# Side-chain swaps in a nanobody against an Imm74 family protein

The target is an Imm74 family immunity protein from unclassified Sorangiineae, possibly one domain of it.

Target sequence: MSTIRVVEVTRGHIRVQVGDRSLTIQGEGHLPAPGSPGYLIYANSIRAWDPPHQSDALDLAQKKDILTGVLRHFDAKGTHYTVEGEPT

Starting nanobody, numbered sequentially along the chain: QVQLVESGGGLVQAGGSLRLSCAASGSTFSIERMGWYRQAPGKERELVAAIIIYLGLSYYADSVKGRFTISRDNAKNTVYLQMNSLKPEDTAVYYCAARGPFSKEYYWGQGTQVTVSS

Folding the sequences together gives this model.
């Protein structure tokens, strides 16, 4: 199984590398503050590989593995986050 | 408010097993995630394992994959950490943690000592 690497976190996106393919997850960064949701991760945005691999299979088990890798990355860094939705 | 009570720590020889339990009580409705962190003397607290309750997803630190299993009792708001093939490097205070959707909704147990002798 290819290692899941978070290669970029911006205010609106998380880019993930899995072997020779990448995937972009939608997100929403909020400033740290009491009551802040932190970084919102839109789990149902995990839909397809980035071009040129957009036609490659991406099943639910793979989507869950990718999400799990992202959550571990955020937890290891101590980043507050909220998962919105679920992989489909 | 949420209270977390850990149990199951102790002294074990390398290669042995322990099972930690963490029971959550109080206003548990908002909890989205429960898990375990550990802290060895002179080191930073680190994630061990966590479960996202409504998704049923579990994940692990690389150092414990294949040896530790997190599980949840759906009826009791209790999570377990089954620790197999223990190594001296696993020696630490293990803390149960629970979290809601916001930064102020972090809850911690008092910790339970796990000591693995060689």
């Amino acid at each position: 199984m290819s290692t899941i690497r978070v290669v970029e976190v911006t205010r609106g996106h998380i880019r993930v590398q899995v072997g020779d393919r990448s995937l972009t997850i939608q997100g929403e960064g909020h400033l740290p503050a009491p009551g802040s949701p932190g970084y919102l991760i839109y789990a149902n945005s995990i839909r397809a590989w980035d071009p040129p691999h957009q036609s490659d299979a991406l099943d639910l088990a793979q989507k869950k593995d990718i999400l799990t890798g992202v959550l571990r990355h955020f937890d290891a860094k101590g980043t507050h986050y909220t998962v919105e939705g679920e992989p489909t | 408010q949420v209270q977390l009570v850990e149990s199951g720590g102790g002294l074990v020889q390398a290669g042995g097993s322990l099972r930690l339990s963490c029971a959550a009580s109080g206003s548990t409705f908002s909890i989205e995630r429960m898990g375990w962190y550990r802290q060895a003397p002179g080191k930073e607290r680190e994630l061990v394992a966590a479960i996202i309750i409504y998704l049923g997803l579990s994940y692990y630190a690389d150092s414990v994959k294949g040896r530790f299993t997190i599980s949840r009792d759906n009826a009791k708001n209790t999570v377990y950490l089954q620790m197999n093939s223990l190594k001296p490097e696993d020696t630490a205070v293990y803390y149960c943690a629970a979290r809601g959707p916001f930064s102020k909704e972090y809850y911690w147990g008092q910790g339970t000592q796990v000591t693995v002798s060689s």

All structures and effects of sequence changes here come from computer prediction, not measurement.

1. Would E32F with Y54H make this binder worse or better? Its Glu32 in CDR1 only grazes the target's Thr82, and Tyr54 in CDR2 hydrogen-bonds to the target's Val83 backbone. Far better, by prediction, so this design becomes the current lead. Phe32 packs against the target's Tyr81, Thr82 and Val83, while His54 keeps the backbone bond, adds one to Gly85 and packs on Val83. Fuller coverage of this strand probably helps, though neither swap is tested alone.

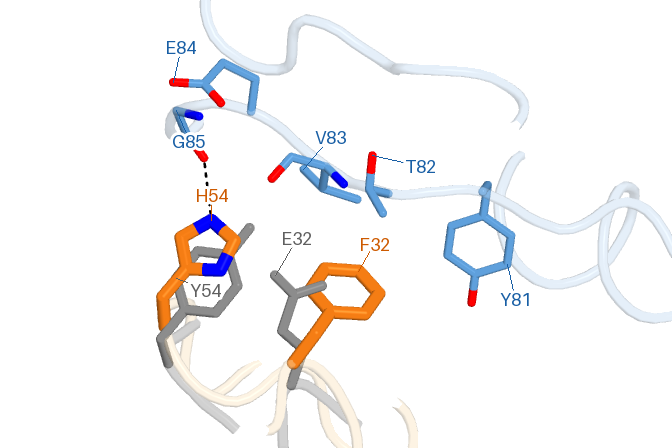
E32F and Y54H beside target Tyr81 to Gly85, with old side chains gray, new ones orange and target residues blue. Only one of the repeated predictions is pictured each time, with dashes for its possible hydrogen bonds; the discussion ignores those that don't recur across predictions.

2. Suppose we introduce Y59R and S103G: what happens to binding? The binder's Tyr59 in CDR2 lies against target helix residues Thr68, Leu71, Arg72 and Asp75, hydrogen-bonding to Asp75 and Tyr81. Its Ser103 in CDR3 bonds to the target's Ser36 and His80. Predicted binding drops sharply. No reliable pose emerges, and either swap could be responsible.

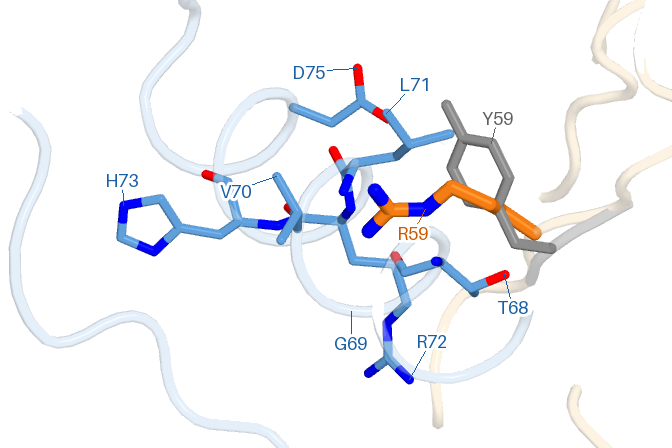
Y59R overlaid on the lead's pose, near target Leu71, Arg72 and Asp75.

3. Would Y59R make the binder better alongside G100S, which replaces a CDR3 glycine that just brushes the target's His80? Probably not; it looks far worse. The model again cannot place the binder with confidence, and suspicion falls on the shared swap.

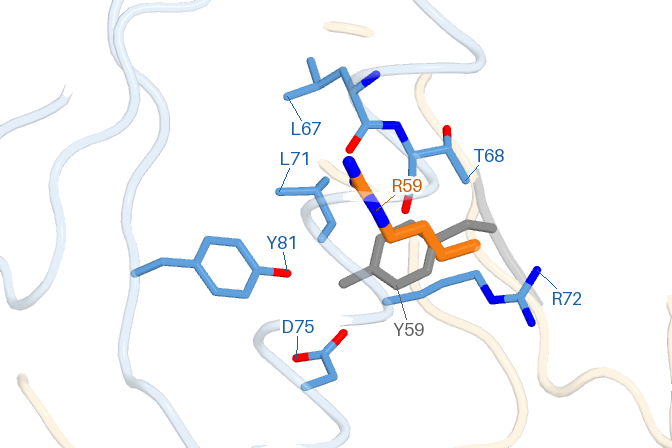
Y59R overlaid on the lead's pose, near target Leu71, Asp75 and Tyr81.

4. Does binding get worse or better with Y59R alone, replacing only that ring against the target's helix? Much worse, most likely. This swap is enough to leave the pose uncertain. Arginine lacks the aromatic ring and would bring positive charge near the target's Arg72, which plausibly outweighs any attraction to Asp75.

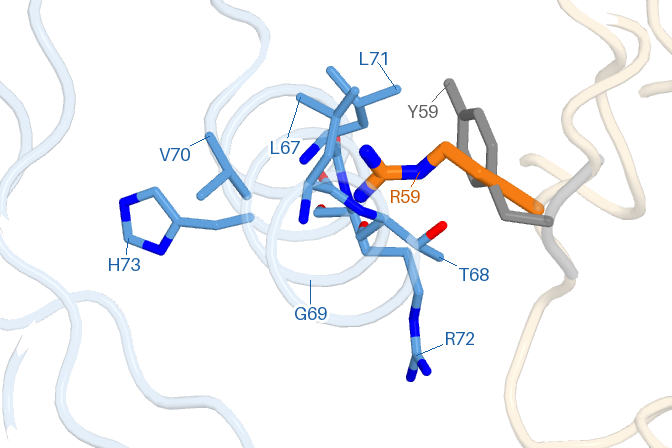
Y59R overlaid on the lead's pose, beside target Leu67 to His73.

5. Would G100A with S103V hurt or help, given the binder's light Gly100 contact with target His80 and its Ser103 bonds to Ser36 and His80? It is predicted to hurt. Ala100 finds no steady partner, and Val103 only skims His80. Lost hydrogen bonds or a stiffer loop may explain it.

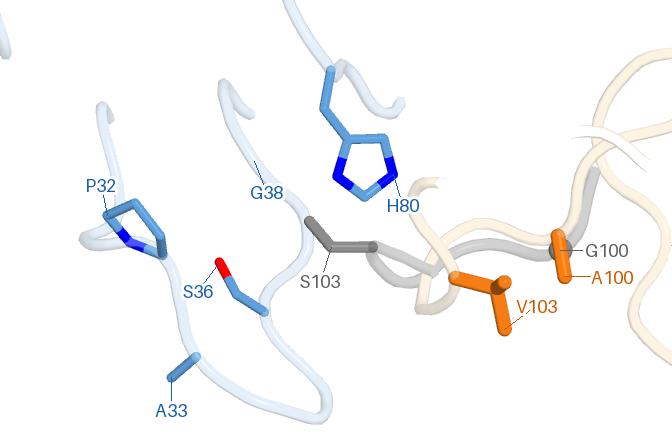
G100A and S103V near target Ser36 and His80.

6. What happens with F32W and Y59F, which alter the binder's rings on the target's Tyr81 to Val83 strand and on its helix? Expected binding falls steeply, and no dependable pose remains. Phenylalanine lacks the hydroxyl that bonds to the target's Asp75 and Tyr81, but tryptophan could equally be crowding the strand.

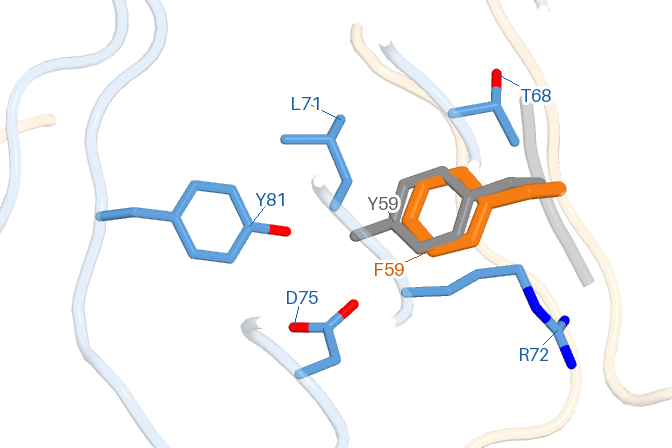
Y59F near target Leu71, Asp75 and Tyr81.

7. Would L57F with Y106W improve the binder? Its Leu57 in CDR2 rests on the target's Lys64 and Leu67, and Tyr106 in CDR3 hydrogen-bonds to the target's His80. Probably not; it looks far worse. Phe57 additionally reaches target Leu71, but Trp106 has no lasting contact, and binder residues Leu47, Ile52 and His54 lose packing. The larger rings may unseat their neighbours.

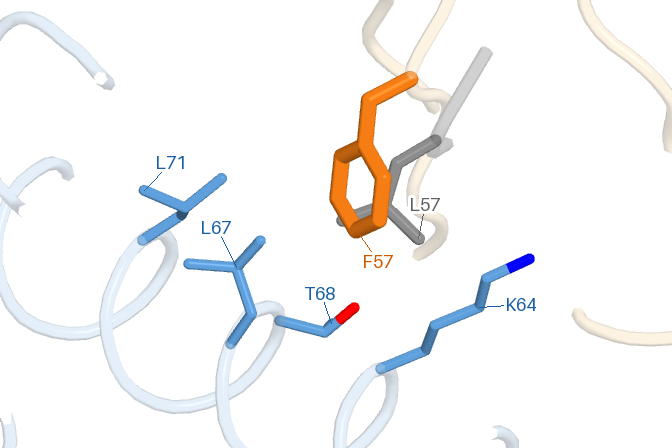
L57F near target Lys64, Leu67 and Leu71.

8. Is binding worse or better with S103R, replacing the serine bonded to the target's Ser36 and His80? Better, most likely, and this design becomes the current lead. Arg103 keeps only a backbone bond to His80, but the binder's Arg99 and Lys104 now engage His80 too, and Phe102 shifts from target Ser36 to Pro37. Arg103 forms no salt bridge, so the benefit may come from resettling the loop.

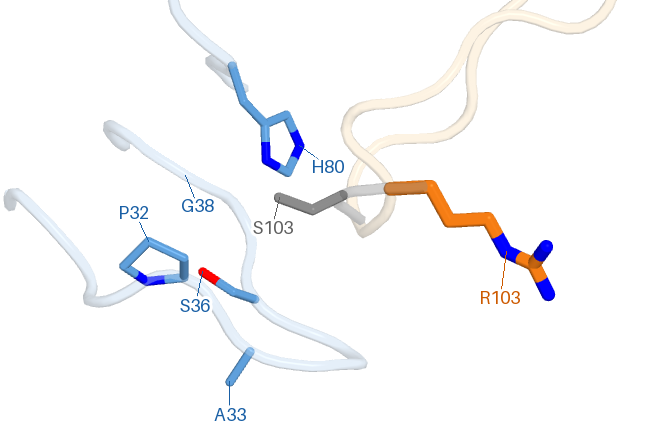
S103R near target Ser36 and His80.

9. Would Y59V with F102D weaken or strengthen binding? The binder's Tyr59 holds the helix, and Phe102 lies on the target's loop at Gly35 and Pro37. The prediction is weaker binding. Val59 packs on target Leu71 and Arg72 without hydrogen bonds, while Asp102 bonds to the Gly35 backbone but leaves Pro37. Losing either ring could be the cause.

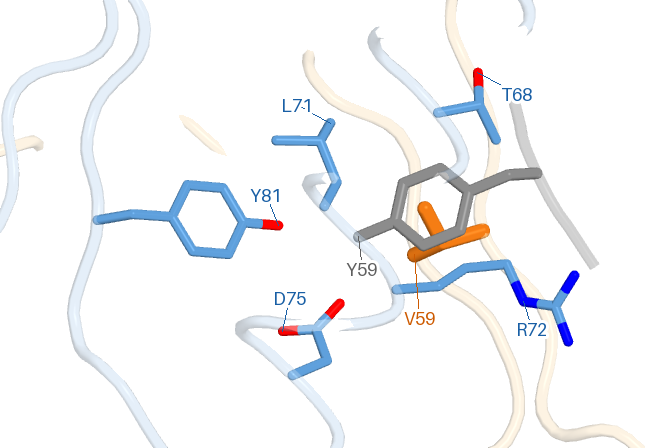
Y59V near target Leu71, Arg72 and Asp75.

10. What follows from L57G and P101L? The binder's Leu57 now covers target Lys64, Leu67 and Thr68, while Pro101 packs on target Thr82 and makes backbone bonds to it and His80. Modelled binding decreases greatly, with no trustworthy pose. Glycine gives up the helix packing, and leucine might reshape CDR3.

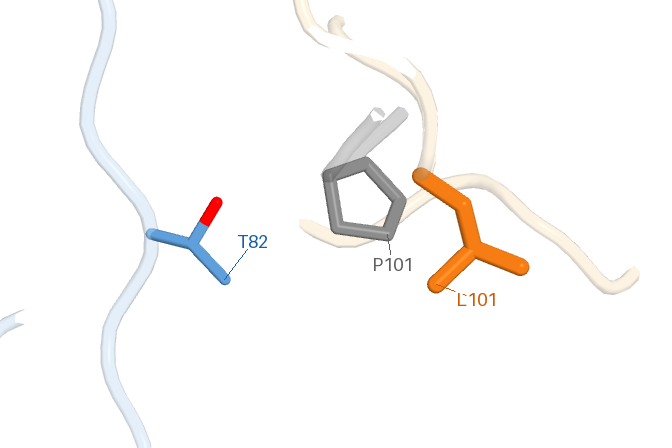
P101L overlaid on the lead's pose, beside target Thr82.

11. Would L55I with K104L make a better binder, where its Leu55 touches target Val83 and Glu86 and its Lys104 touches target His80? Probably not; it looks about unchanged, and the current lead stays. Ile55 keeps the same partners, and Leu104 adds target Pro32 and Ala33. The binder's Arg99 and Pro101 lose bonds to His80, so gains and losses may cancel.

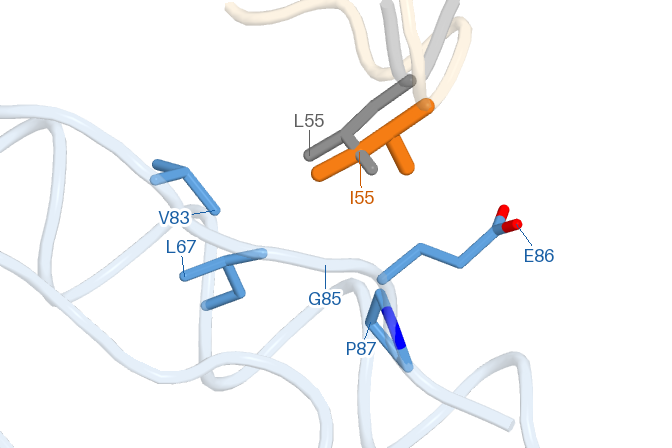
L55I near target Val83 and Glu86.

12. Does binding get worse or better with G100D and F102Y? The binder's Gly100 has no steady partner here, and Phe102 covers target Gly35 and Pro37. Far worse, most likely. Tyr102 keeps both contacts, Asp100 makes no steady one, and the binder's Phe32 slips off target Val83. These small changes hardly explain the drop, though the loop may need glycine's flexibility.

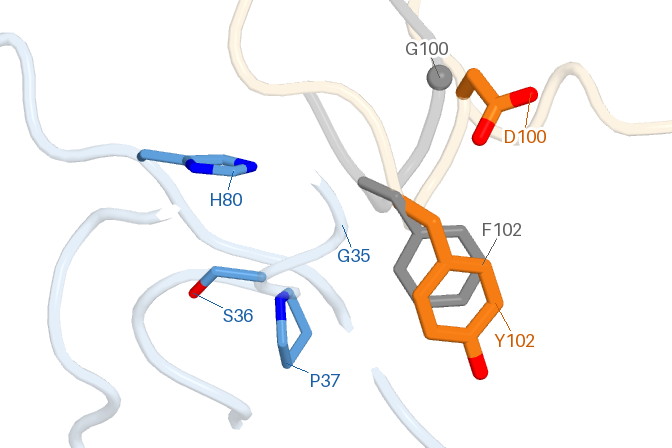
G100D and F102Y near target Gly35, Pro37 and His80.

13. Would R33F leave the binder worse or better? Its Arg33 in CDR1 forms a salt bridge with the target's Asp75 and a hydrogen bond with Tyr81. Far worse, by prediction, with no convincing pose. A phenylalanine side chain can make neither interaction, which suggests that this polar anchor matters greatly.

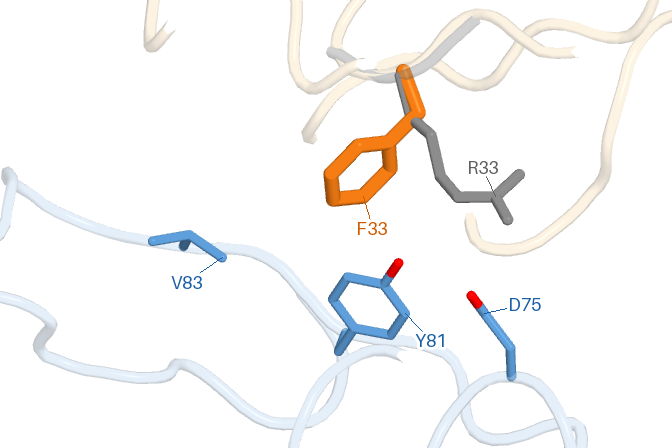
R33F overlaid on the lead's pose, near target Asp75 and Tyr81.

14. Suppose L57D and F102L replace the binder's leucine on target Lys64, Leu67 and Thr68 and its ring on Gly35 and Pro37: what then? Predicted binding plunges, and the pose becomes uncertain. Aspartate might attract Lys64 but is a poor partner for nonpolar Leu67, and the lost ring may also contribute.

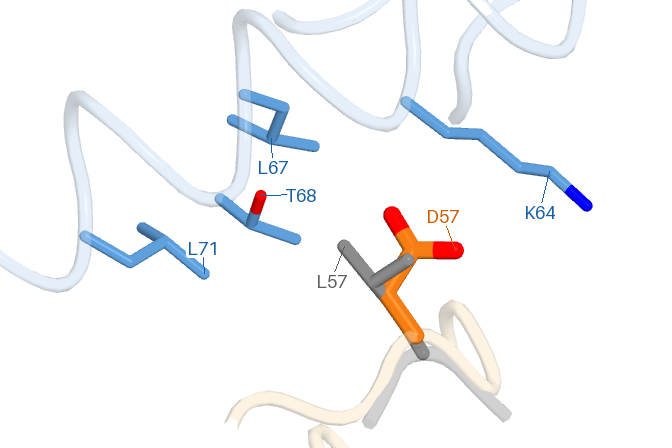
L57D overlaid on the lead's pose, near target Lys64, Leu67 and Thr68.

15. Would Y59N with F102S help, putting small polar groups where the binder's rings meet the target's helix and its Gly35 to Pro37 loop? Probably not; it looks far worse. Asn59 hydrogen-bonds to target Arg72 and Asp75 but abandons Thr68, Leu71 and Tyr81, and Ser102 touches only Gly35. Hydrogen bonds apparently cannot replace the rings' packing.

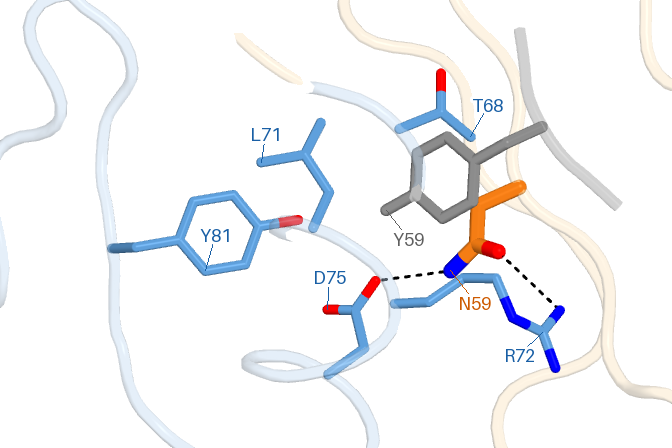
Y59N near target Leu71, Arg72 and Asp75.

16. Is binding worse or better with P101K and F102Y, where the binder's proline holds target His80 and Thr82 and its phenylalanine covers Gly35 and Pro37? Better, most likely, and this design becomes the current lead. Lys101 keeps the His80 backbone bond and Thr82 packing, and gains a salt bridge to target Glu84. Tyr102 has the same partners as before. The charge pair is a plausible reason, though neither swap is isolated.

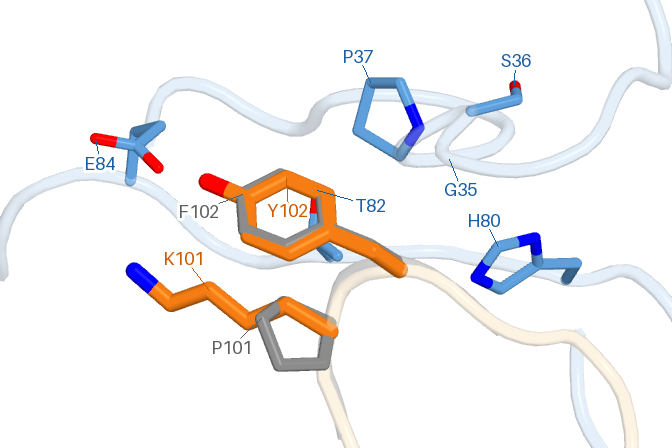
P101K and F102Y near target Gly35, Pro37, Thr82 and Glu84.

17. Would R33L with R99Y harm or improve binding? The binder's Arg33 holds target Asp75 and Tyr81, while Arg99 hydrogen-bonds to target His80 and the Tyr81 backbone. The model predicts severe harm and settles on no firm pose. Losing the Asp75 salt bridge could suffice, as R33F suggests, so the cost of R99Y is unknown.

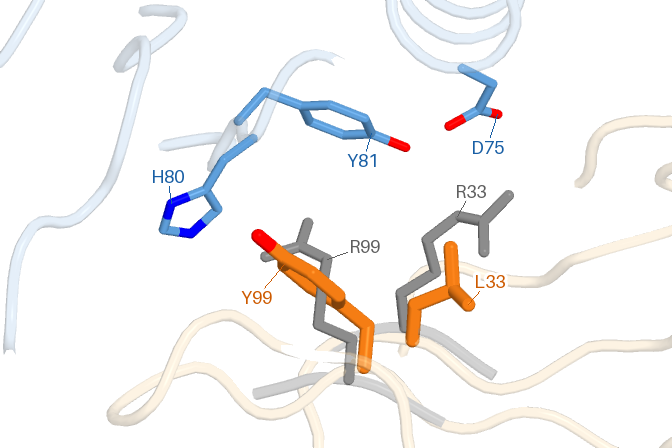
R33L and R99Y overlaid on the lead's pose, near target Asp75, His80 and Tyr81.

18. What happens when L55G removes the binder's contact with target Glu86 and Y59R replaces its ring on the helix? Expected binding decreases sharply, without a credible pose. Y59R does this alone in an earlier lead, so we learn little about glycine at 55.

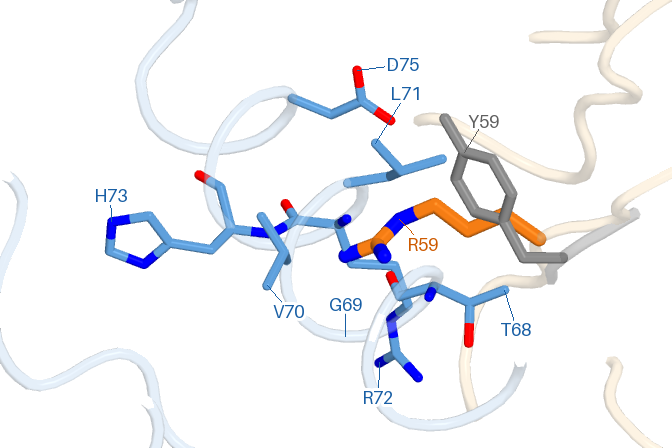
Y59R overlaid on the lead's pose, near target Leu71, Arg72 and Asp75.

19. Would Y102D, replacing the ring on target Gly35 and Pro37, make the binder better? Probably not; it looks worse. Asp102 bonds to the Gly35 backbone but loses Pro37, and the binder's Arg103 loses its bond to target His80. An aromatic face seems to suit this loop better than a small charged group.

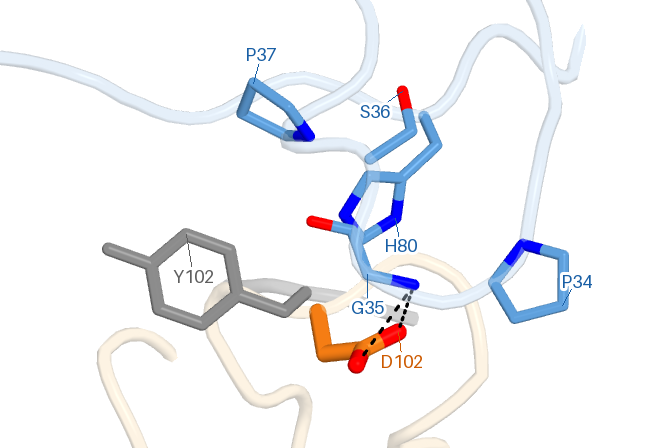
Y102D near target Gly35, Pro37 and His80.

The best design overall is design 16, which carries E32F, Y54H, P101K, F102Y and S103R and is predicted to bind far better than the start.

Final sequence: QVQLVESGGGLVQAGGSLRLSCAASGSTFSIFRMGWYRQAPGKERELVAAIIIHLGLSYYADSVKGRFTISRDNAKNTVYLQMNSLKPEDTAVYYCAARGKYRKEYYWGQGTQVTVSS

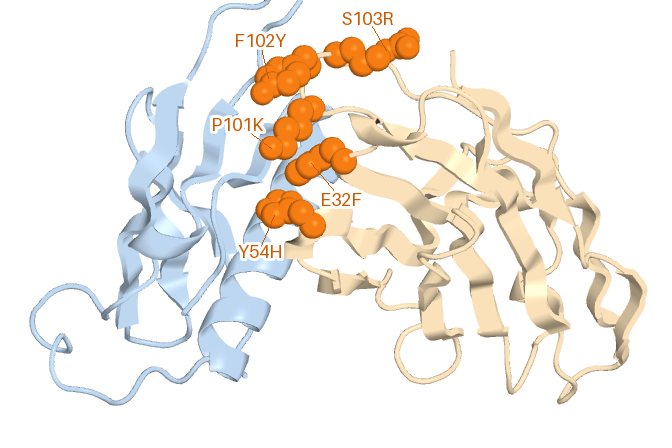
The final complex, with the target pale blue, the binder pale orange and side chains that differ from the start as orange spheres.

What does this target want? Along its helix, the predictions favor the binder's Arg33 paired with Asp75, and Tyr59 both packing around Leu71 and hydrogen-bonding to Asp75 and Tyr81. Single swaps support these two most directly. They also favor keeping the binder's Leu57 against Leu67, although its replacements are only tested in pairs.

Along the target's Tyr81 to Gly85 stretch, they favor aromatic packing from Phe32 together with backbone hydrogen bonds from His54. In CDR3, they favor Lys101 reaching the target's Glu84, an aromatic ring at 102 over its Gly35 and Pro37, and arginine at 103, with Arg99 retained beside its His80.

The predictions argue against nonpolar residues at binder position 33, arginine at 59 and aspartate at 102. Less directly, they discourage any other replacement tried for Tyr59, Leu57 or Gly100, and trading ring packing for an extra hydrogen bond.